Interface edits in a nanobody designed against a bacterial PD(D/E)XK endonuclease domain protein

The target was a bacterial PD(D/E)XK endonuclease domain-containing protein, of which the sequence used may represent one domain. The site combined helix, strand and loop residues, many of them aliphatic or aromatic. The structures and binding effects described here were all predicted by computation, and none was measured.

Target sequence: MVNTKMKLNNRQIGAVGVARVAGALFRNGYSVLVPMEDFGHGYDIVAEKDGVFFRIQVKTTAKAEDRKLHYRFMTCGGRDKKSAYTKARIDYIICWAMDEDLFWLLKPSDCRGPTKKLYPKTGSSWRIVNDL

Starting nanobody: QVQLVESGGGLVQAGGSLRLSCAASGFTSGINVMAWFRRAPGKEREFVAAIQSLLGLTYYTDSVKGRFTISRDHAKNTVSLQMNSLRPEDTAVYYCARRDSFSDSLSEEDFAYWGQGTRVTVSA

Computed backbone of the complex, before any changes:
């Protein structure tokens, strides 16, 4: 656990999330590609295996809202042109809750608004199994 | 021809262990979810555990958490279920299932491909 007197800013939290997902992809035999340019409203990484590519957006939150009842993620939802552009550039959205190490794998079509509430309860969240 | 073939079932005493395997053949590459379901005598088929291909993420029904471990051998295209601390209520026919699409649902209706099942009997 990091020092309790040190707080990560939102950019740092996002970077930790991308790193966490990249590590999991490596363990599952994927190559990971990152865009060199920072101007897009699309994906954060690309996973590749056997010549097939998946454009992935990673959304990270450090802790649950409302006494750990749910997690809220800023997604590519909505009906405006910016949201439509982002959805068109993404194959999957991976939401990661840092405090509980929980993951949700979503498609852009699962995101209907600007944020998505995700619940740690059974049937909606996933954990990585450490096989080493 | 796509095919799922389960193996590893048998008779075991309570507290014992078994390892089930599911060999998948004929499927194209891509994102998928592999799962184990089971049907106990006189009951409906129920979800046990799942593993997805992208991140290796897993999910378990509550009654098997901490006792069962689902894993994937990508080189052999197999999915395994290590079942430890077995109980008589784990007695069932275990089925391997697969879907090639992703959703956040683990209902059996979402799985397109099924194996024939392997019987596990846990004696008191």
């Amino acid at each position: 656990m990091v020092n309790t007197k040190m707080k990560l800013n939102n950019r740092q939290i996002g970077a930790v999330g991308v790193a966490r997902v990249a590590g999991a992809l490596f363990r599952n035999g994927y190559s990971v590609l990152v865009p060199m340019e920072d101007f897009g409203h699309g994906y954060d990484i690309v996973a590749e295996k056997d010549g097939v590519f998946f454009r992935i957006q990673v959304k990270t939150t450090a802790k649950a809202e409302d006494r750990k009842l749910h997690y809220r993620f800023m997604t590519c939802g909505g009906r405006d042109k910016k949201s439509a552009y982002t959805k068109a550039r993404i194959d999957y959205i991976i939401c990661w809750a840092m405090d509980e190490d929980l993951f949700w794998l979503l498609k852009p079509s699962d995101c209907r608004g600007p944020t998505k509430k995700l619940y740690p309860k059974t049937g909606s969240s996933w954990r990585i199994v450490n096989d080493l | 021809q796509v095919q799922l073939v389960e193996s590893g079932g048998g008779l075991v005493q309570a507290g014992g262990s078994l390892r089930l395997s599911c060999a998948a053949s004929g499927f194209t590459s891509g994102i998928n979810v592999m799962a184990w379901f089971r049907r106990a005598p006189g009951k409906e088929r129920e979800f046990v555990a799942a593993i997805q291909s992208l991140l290796g993420l897993t999910y378990y029904t509550d009654s098997v958490k901490g006792r069962f471990t689902i894993s994937r051998d990508h080189a052999k295209n197999t999915v395994s279920l290590q079942m430890n601390s077995l109980r008589p209520e784990d007695t069932a026919v275990y089925y391997c299932a697969r879907r090639d699409s992703f959703s956040d649902s683990l209902s059996e209706e979402d799985f397109a491909y099924w194996g024939q099942g392997t019987r596990v009997t846990v004696s008191a």

Residues were numbered sequentially along each chain, without an antibody numbering scheme. In the starting model, CDR2 supplied most of the interface: binder Leu54 and Leu55 lay against target Leu25 and nearby residues, while binder Ala50, Gln52, Leu57 and Tyr59 gathered around target Trp126. Binder Ile31 in CDR1 and Phe102 and Leu106 in CDR3 added further packing. Each design was made from, and compared with, the best sequence so far, called the template.

1. The first design combined I31R, L57Y and T58S. Ile31 had touched target Phe54 and Tyr92, Leu57 had met Phe103, Trp126 and Ile128, and Thr58 had hydrogen-bonded to the Arg127 backbone. The design scored far below the starting template and could not be placed reliably. A charge against aromatic rings or extra bulk at position 57 may have been responsible.

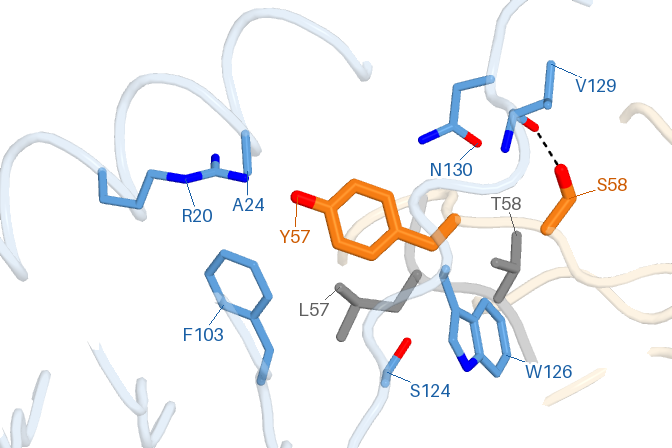
L57Y and T58S near target Phe103, Trp126 and Val129, with old side chains gray, new ones orange and target residues blue. Dashes in these pictures mark polar contacts in a single prediction; the text counts only contacts that most of the models share.

2. L57A and T58A trimmed the same two CDR2 residues, while L106F enlarged a side chain resting on target Trp126. This design ranked better and became the template. Ala57 contacted target Trp126, Arg127 and Ile128, Ala58 kept the backbone-to-backbone bond with Arg127, and Phe106 stayed on Trp126. Binder Val33, Leu54 and Phe102 gained packing, although Gly56 lost its bond to target Asn28. Smaller residues may have let CDR2 settle closer, but the three effects were not separated.

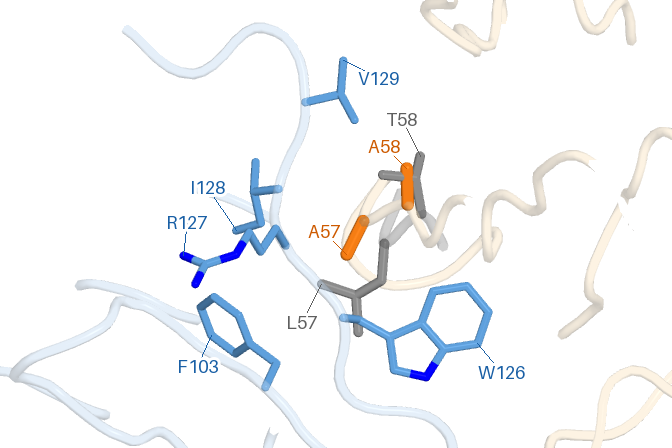
L57A and T58A beside target Phe103, Trp126, Arg127, Ile128 and Val129.

3. A57I and A58T put branched side chains in place of the two alanines lying along target Trp126 to Val129. The pair was computed to be unfavorable. Ile57 reached target Phe103, but position 58 lost its bond to Arg127, and binder Val33, Ala50 and Gln52 came away from Trp126. The added bulk probably displaced the loop.

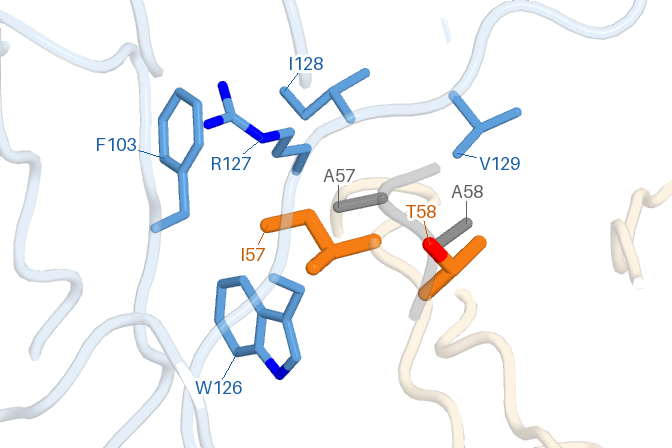
A57I and A58T with target Phe103, Trp126, Arg127 and Val129.

4. A58L alone enlarged the alanine that bonded to the backbone of target Arg127 and touched Val129. It ranked far worse than the template. No dependable binding mode emerged, suggesting that leucine did not fit where the two backbones met.

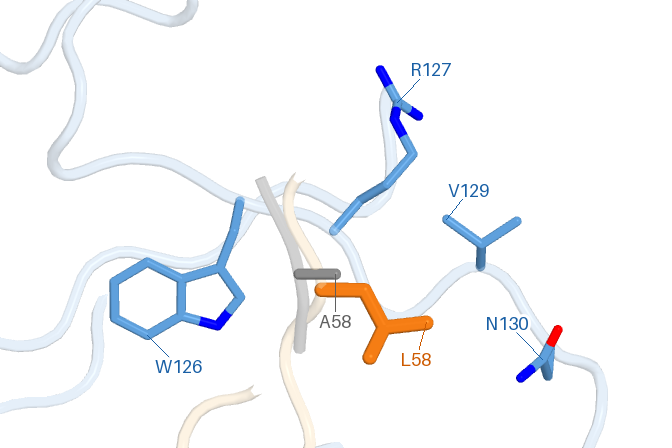
A58L near target Trp126, Arg127, Val129 and Asn130.

5. Q52W introduced an indole where Gln52 had rested against target Leu105 and Trp126. The edit was expected to hurt binding greatly. The model gave no trustworthy placement, perhaps because the space beside Trp126 could not hold a second large ring system.

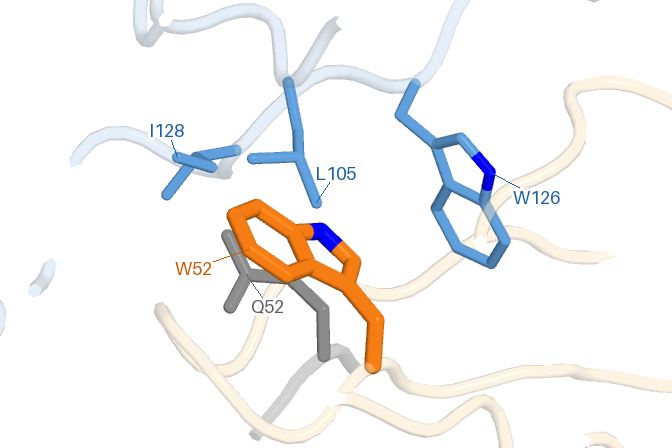
Q52W beside target Leu105, Trp126 and Ile128.

6. I31L altered the contact with target Phe54 and Tyr92, and A58V the contact with Arg127 and Val129. The design scored below the template. Both new residues kept those partners, but binder Leu54 lost touch with target Leu105. Crowding at position 58 was plausible, although an effect of Leu31 could not be excluded.

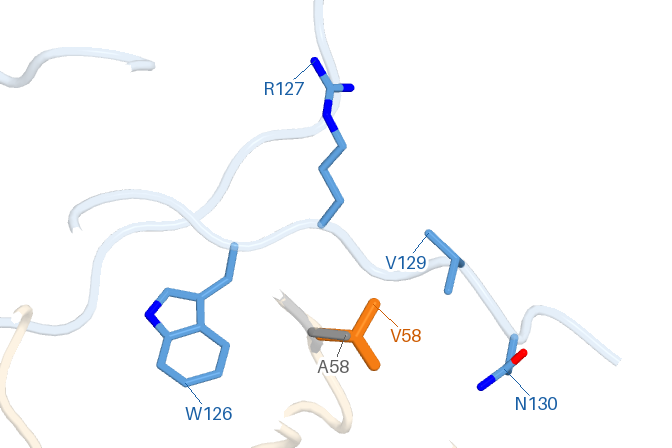
A58V with target Trp126, Arg127, Val129 and Asn130.

7. A58Q placed a long polar side chain on the residue paired with target Arg127. It ranked worse. Gln58 still touched target Val129, but the backbone bond disappeared, binder Ala57 left Ile128, and binder Tyr59 moved from Trp126 to Thr122. The loop seemed to have shifted, and a restored bond from Gly56 to target Asn28 did not compensate.

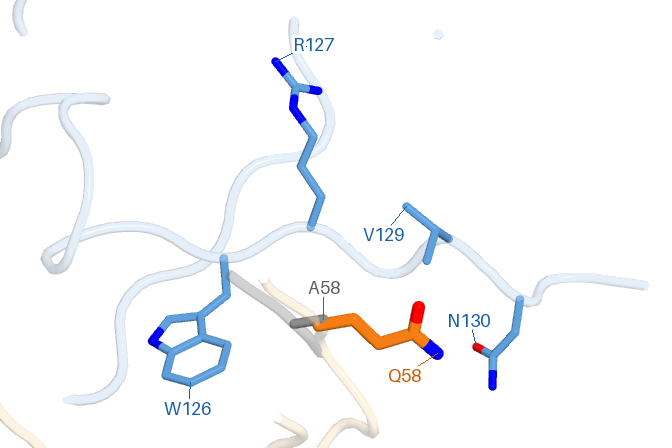
A58Q near target Trp126, Arg127 and Val129.

8. I31H, Q52M and F106Q changed all three CDRs. Ile31 had faced target Phe54 and Tyr92, while Gln52 and Phe106 had both touched Trp126. The combination was computed to be strongly unfavorable, and the binder's position became uncertain. Making two hydrophobic contacts more polar may have contributed, but no single edit could be blamed.

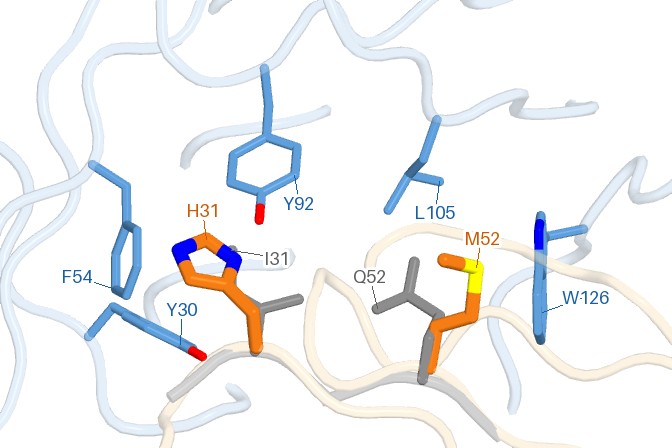
I31H and Q52M, laid onto the template's pose, near target Phe54, Tyr92 and Trp126.

9. Q52N removed one methylene from the glutamine touching target Leu105 and Trp126. The edit was expected to help and was carried into the template. Asn52 packed against Trp126 alone. A shorter amide may have fitted more easily beside the ring, though no new contact explained the gain.

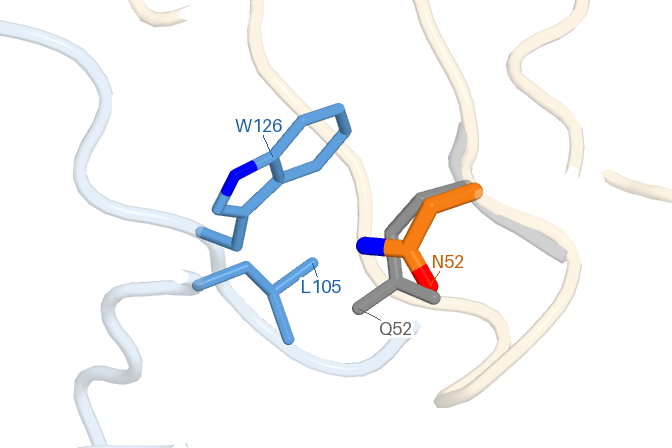
Q52N beside target Leu105 and Trp126.

10. A58T, this time alone, returned threonine to the position bonded to the backbone of target Arg127. The design scored below the template. That bond survived, but binder Gly56 lost a backbone bond to target Val129, and Ala57 lost contact with Arg127. Even a small branch apparently disturbed the neighboring residues.

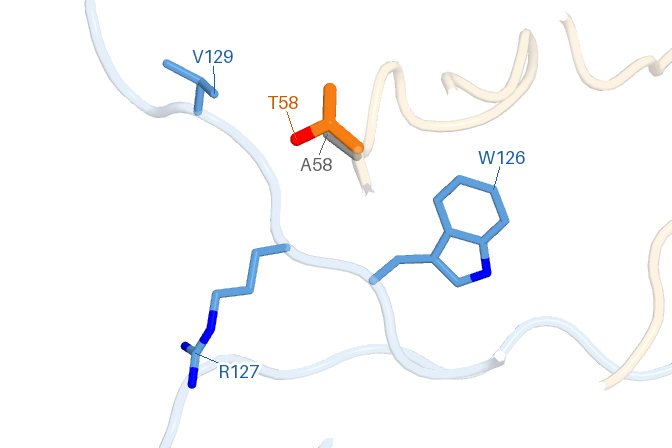
A58T with target Trp126, Arg127 and Val129.

11. S53Y and D104K replaced a serine with a backbone hydrogen bond to target Tyr30 and an aspartate that only grazed Ser124. The design ranked far worse, with no convincing arrangement of the complex. Tyrosine may have crowded the CDR2 turn, but the charge reversal in CDR3 could also have mattered.

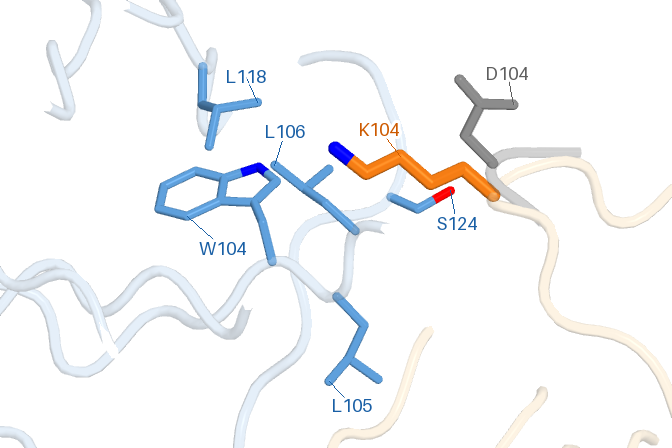
D104K, laid onto the template's pose, near target Leu105, Leu106 and Ser124.

12. N52V and S53V substituted valines for the polar residues contacting target Trp126 and Tyr30, respectively. Together they were expected to hurt considerably. Val52 stayed on Trp126, but Val53 lost the Tyr30 bond and merely brushed Asn28. Binder Leu54, Ala57 and framework Arg72 each lost a contact too, suggesting that one or both valines distorted the turn.

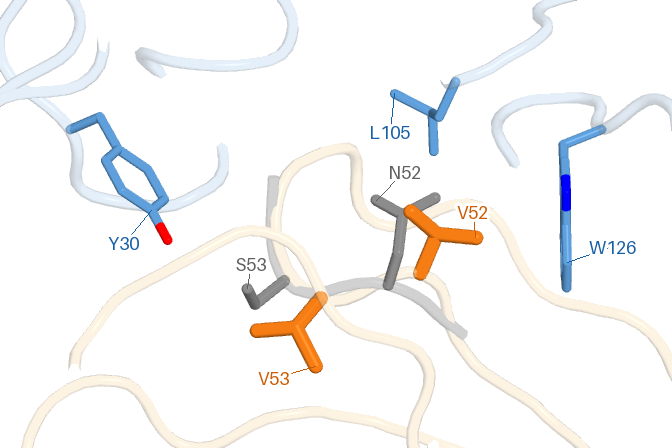
N52V and S53V beside target Tyr30, Leu105 and Trp126.

13. L54D was paired with F106H. Leu54 had sat among target Leu25, Tyr30, Ile56 and Leu105, and Phe106 against Ser124 and Trp126. The design scored far below the template and yielded no reliable complex. Burying a carboxylate among nonpolar groups is costly and was a likely cause, although the histidine was not tested separately.

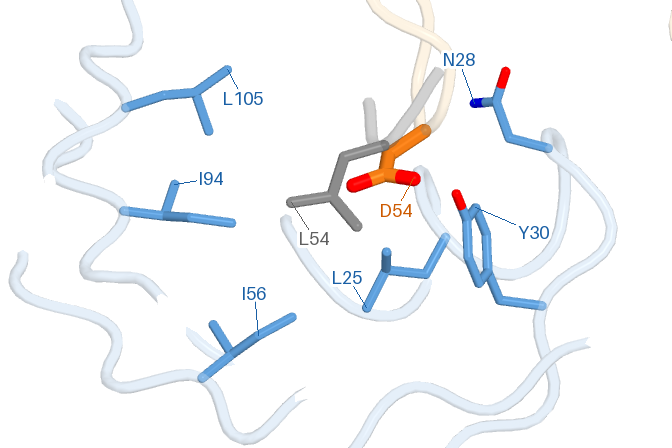
L54D, laid onto the template's pose, among target Leu25, Tyr30, Ile56 and Leu105.

14. I31V shortened the residue on target Phe54 and Tyr92, and Y59H replaced a ring leaning on Trp126. The pair was computed to be favorable, and both edits entered the template. Val31 kept its aromatic partners, His59 hydrogen-bonded to the backbone of target Ser125, and binder Ser105 gained a backbone bond to Ser124. These polar contacts may have explained the gain, though Val31 could have shared in it.

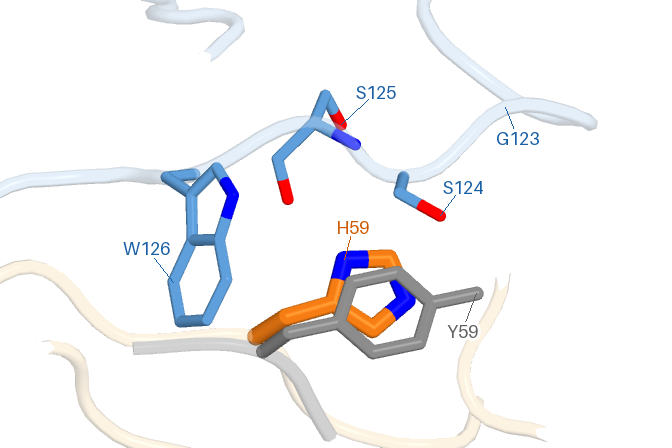
Y59H alongside target Gly123, Ser124, Ser125 and Trp126.

15. V33Y enlarged a CDR1 valine that touched target Trp126. It ranked worse than the template. Tyr33 still met Trp126, but binder Asp104 and Ser105 lost their bonds to target Ser124, and Leu54 left Ile56. The ring probably pushed the neighboring loops out of position.

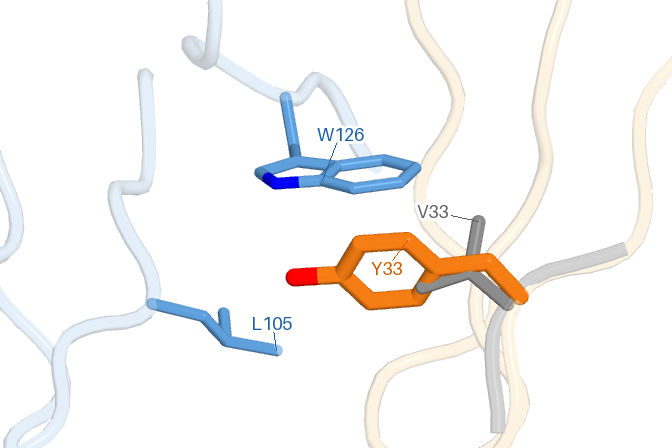
V33Y near target Leu105 and Trp126.

16. A57Y and F102I changed the alanine lying against target Trp126, Arg127 and Ile128 and the phenylalanine on Tyr92 and Leu105. The result was computed to be highly unfavorable, and no binding mode was well supported. Bulk at position 57 was again suspected, as in designs 1 and 3, but losing the Phe102 ring may also have counted.

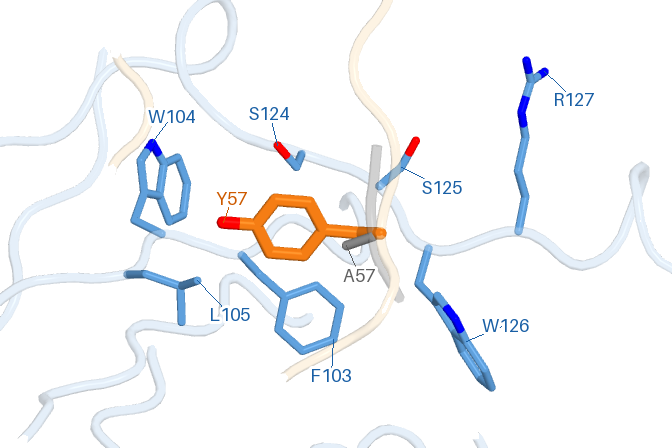
A57Y with target Phe103, Leu105, Trp126 and Arg127.

17. L54Y, A58D and D104Y were made together. Leu54 had contacted target Leu25, Tyr30 and Ile56, Ala58 had paired with Arg127, and Asp104 had bonded to Ser124 while lying near the like-charged Asp110. The design ranked far worse and had no credible placement. Any relief of charge repulsion was apparently outweighed, possibly by crowding at positions 54 and 58.

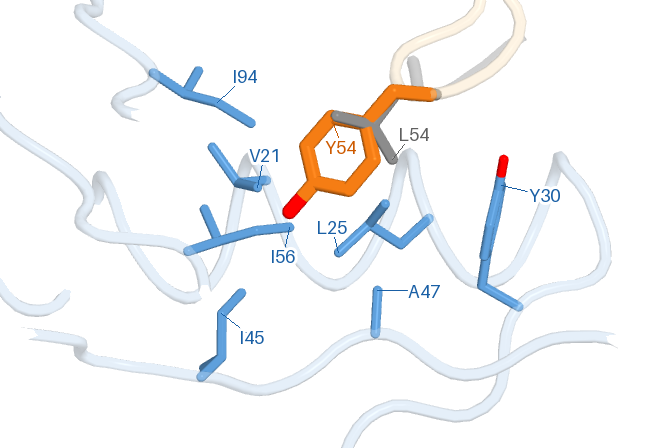
L54Y, laid onto the template's pose, among target Leu25, Tyr30, Ile56 and Ile94.

18. L54S and A58V replaced the leucine on target Leu25, Tyr30 and Ile56 and the alanine bonded to Arg127. This design scored far below the template, leaving the geometry of the complex in doubt. Serine probably left the hydrophobic patch unfilled, while valine added a branch where larger residues had fared poorly.

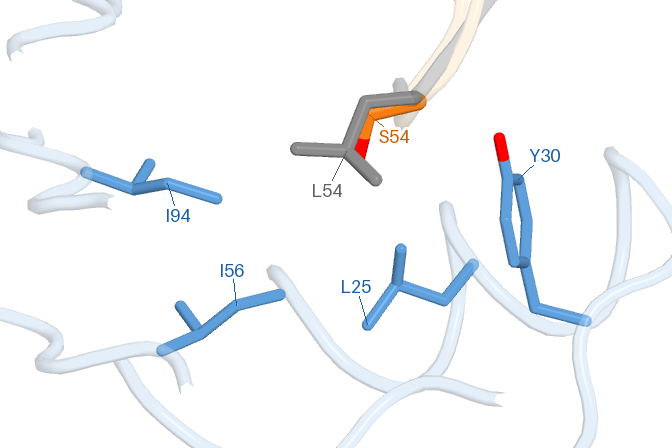
L54S, laid onto the template's pose, near target Leu25, Tyr30, Ile56 and Ile94.

Design 14 was the best overall. It carried I31V, Q52N, L57A, T58A, Y59H and L106F, ranked far better than the starting nanobody, and had a confidently predicted interface.

Final nanobody: QVQLVESGGGLVQAGGSLRLSCAASGFTSGVNVMAWFRRAPGKEREFVAAINSLLGAAHYTDSVKGRFTISRDHAKNTVSLQMNSLRPEDTAVYYCARRDSFSDSFSEEDFAYWGQGTRVTVSA

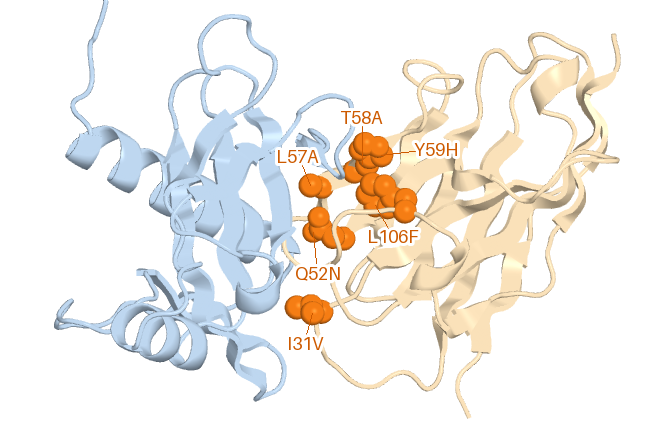
The final complex, with the target pale blue, the binder pale orange and side chains differing from the start as orange spheres.

Overall, the predictions favored a binder whose CDR2 covered the target's hydrophobic surface while lying close to its backbone. Binder Leu54 packed against target Leu25, Tyr30 and Ile56, and the unedited Leu55 against Ala24, Ile94, Phe103 and Leu105. Alanine was preferred at position 58, which paired with the backbone of target Arg127: threonine, glutamine and leucine each ranked worse as single edits. Alanine also appeared best at position 57, and serine at 53, though these were varied only alongside other edits.

Around target Trp126, the predictions favored compact binder residues (Val33, Ala50 and Asn52), accompanied by Phe106. Binder Val31 and Phe102 supplied nonpolar contacts around target Tyr92, while His59, Asp104 and Ser105 hydrogen-bonded to the loop bearing target Ser124 and Ser125. The clearest features to avoid were large aromatics at binder positions 33 and 52 and added bulk at 58. With less certainty, because the edits came in combinations, the predictions also disfavored bulk at 53 and 57, polar or charged residues at 31 and 106, and charged, small polar or aromatic replacements for Leu54.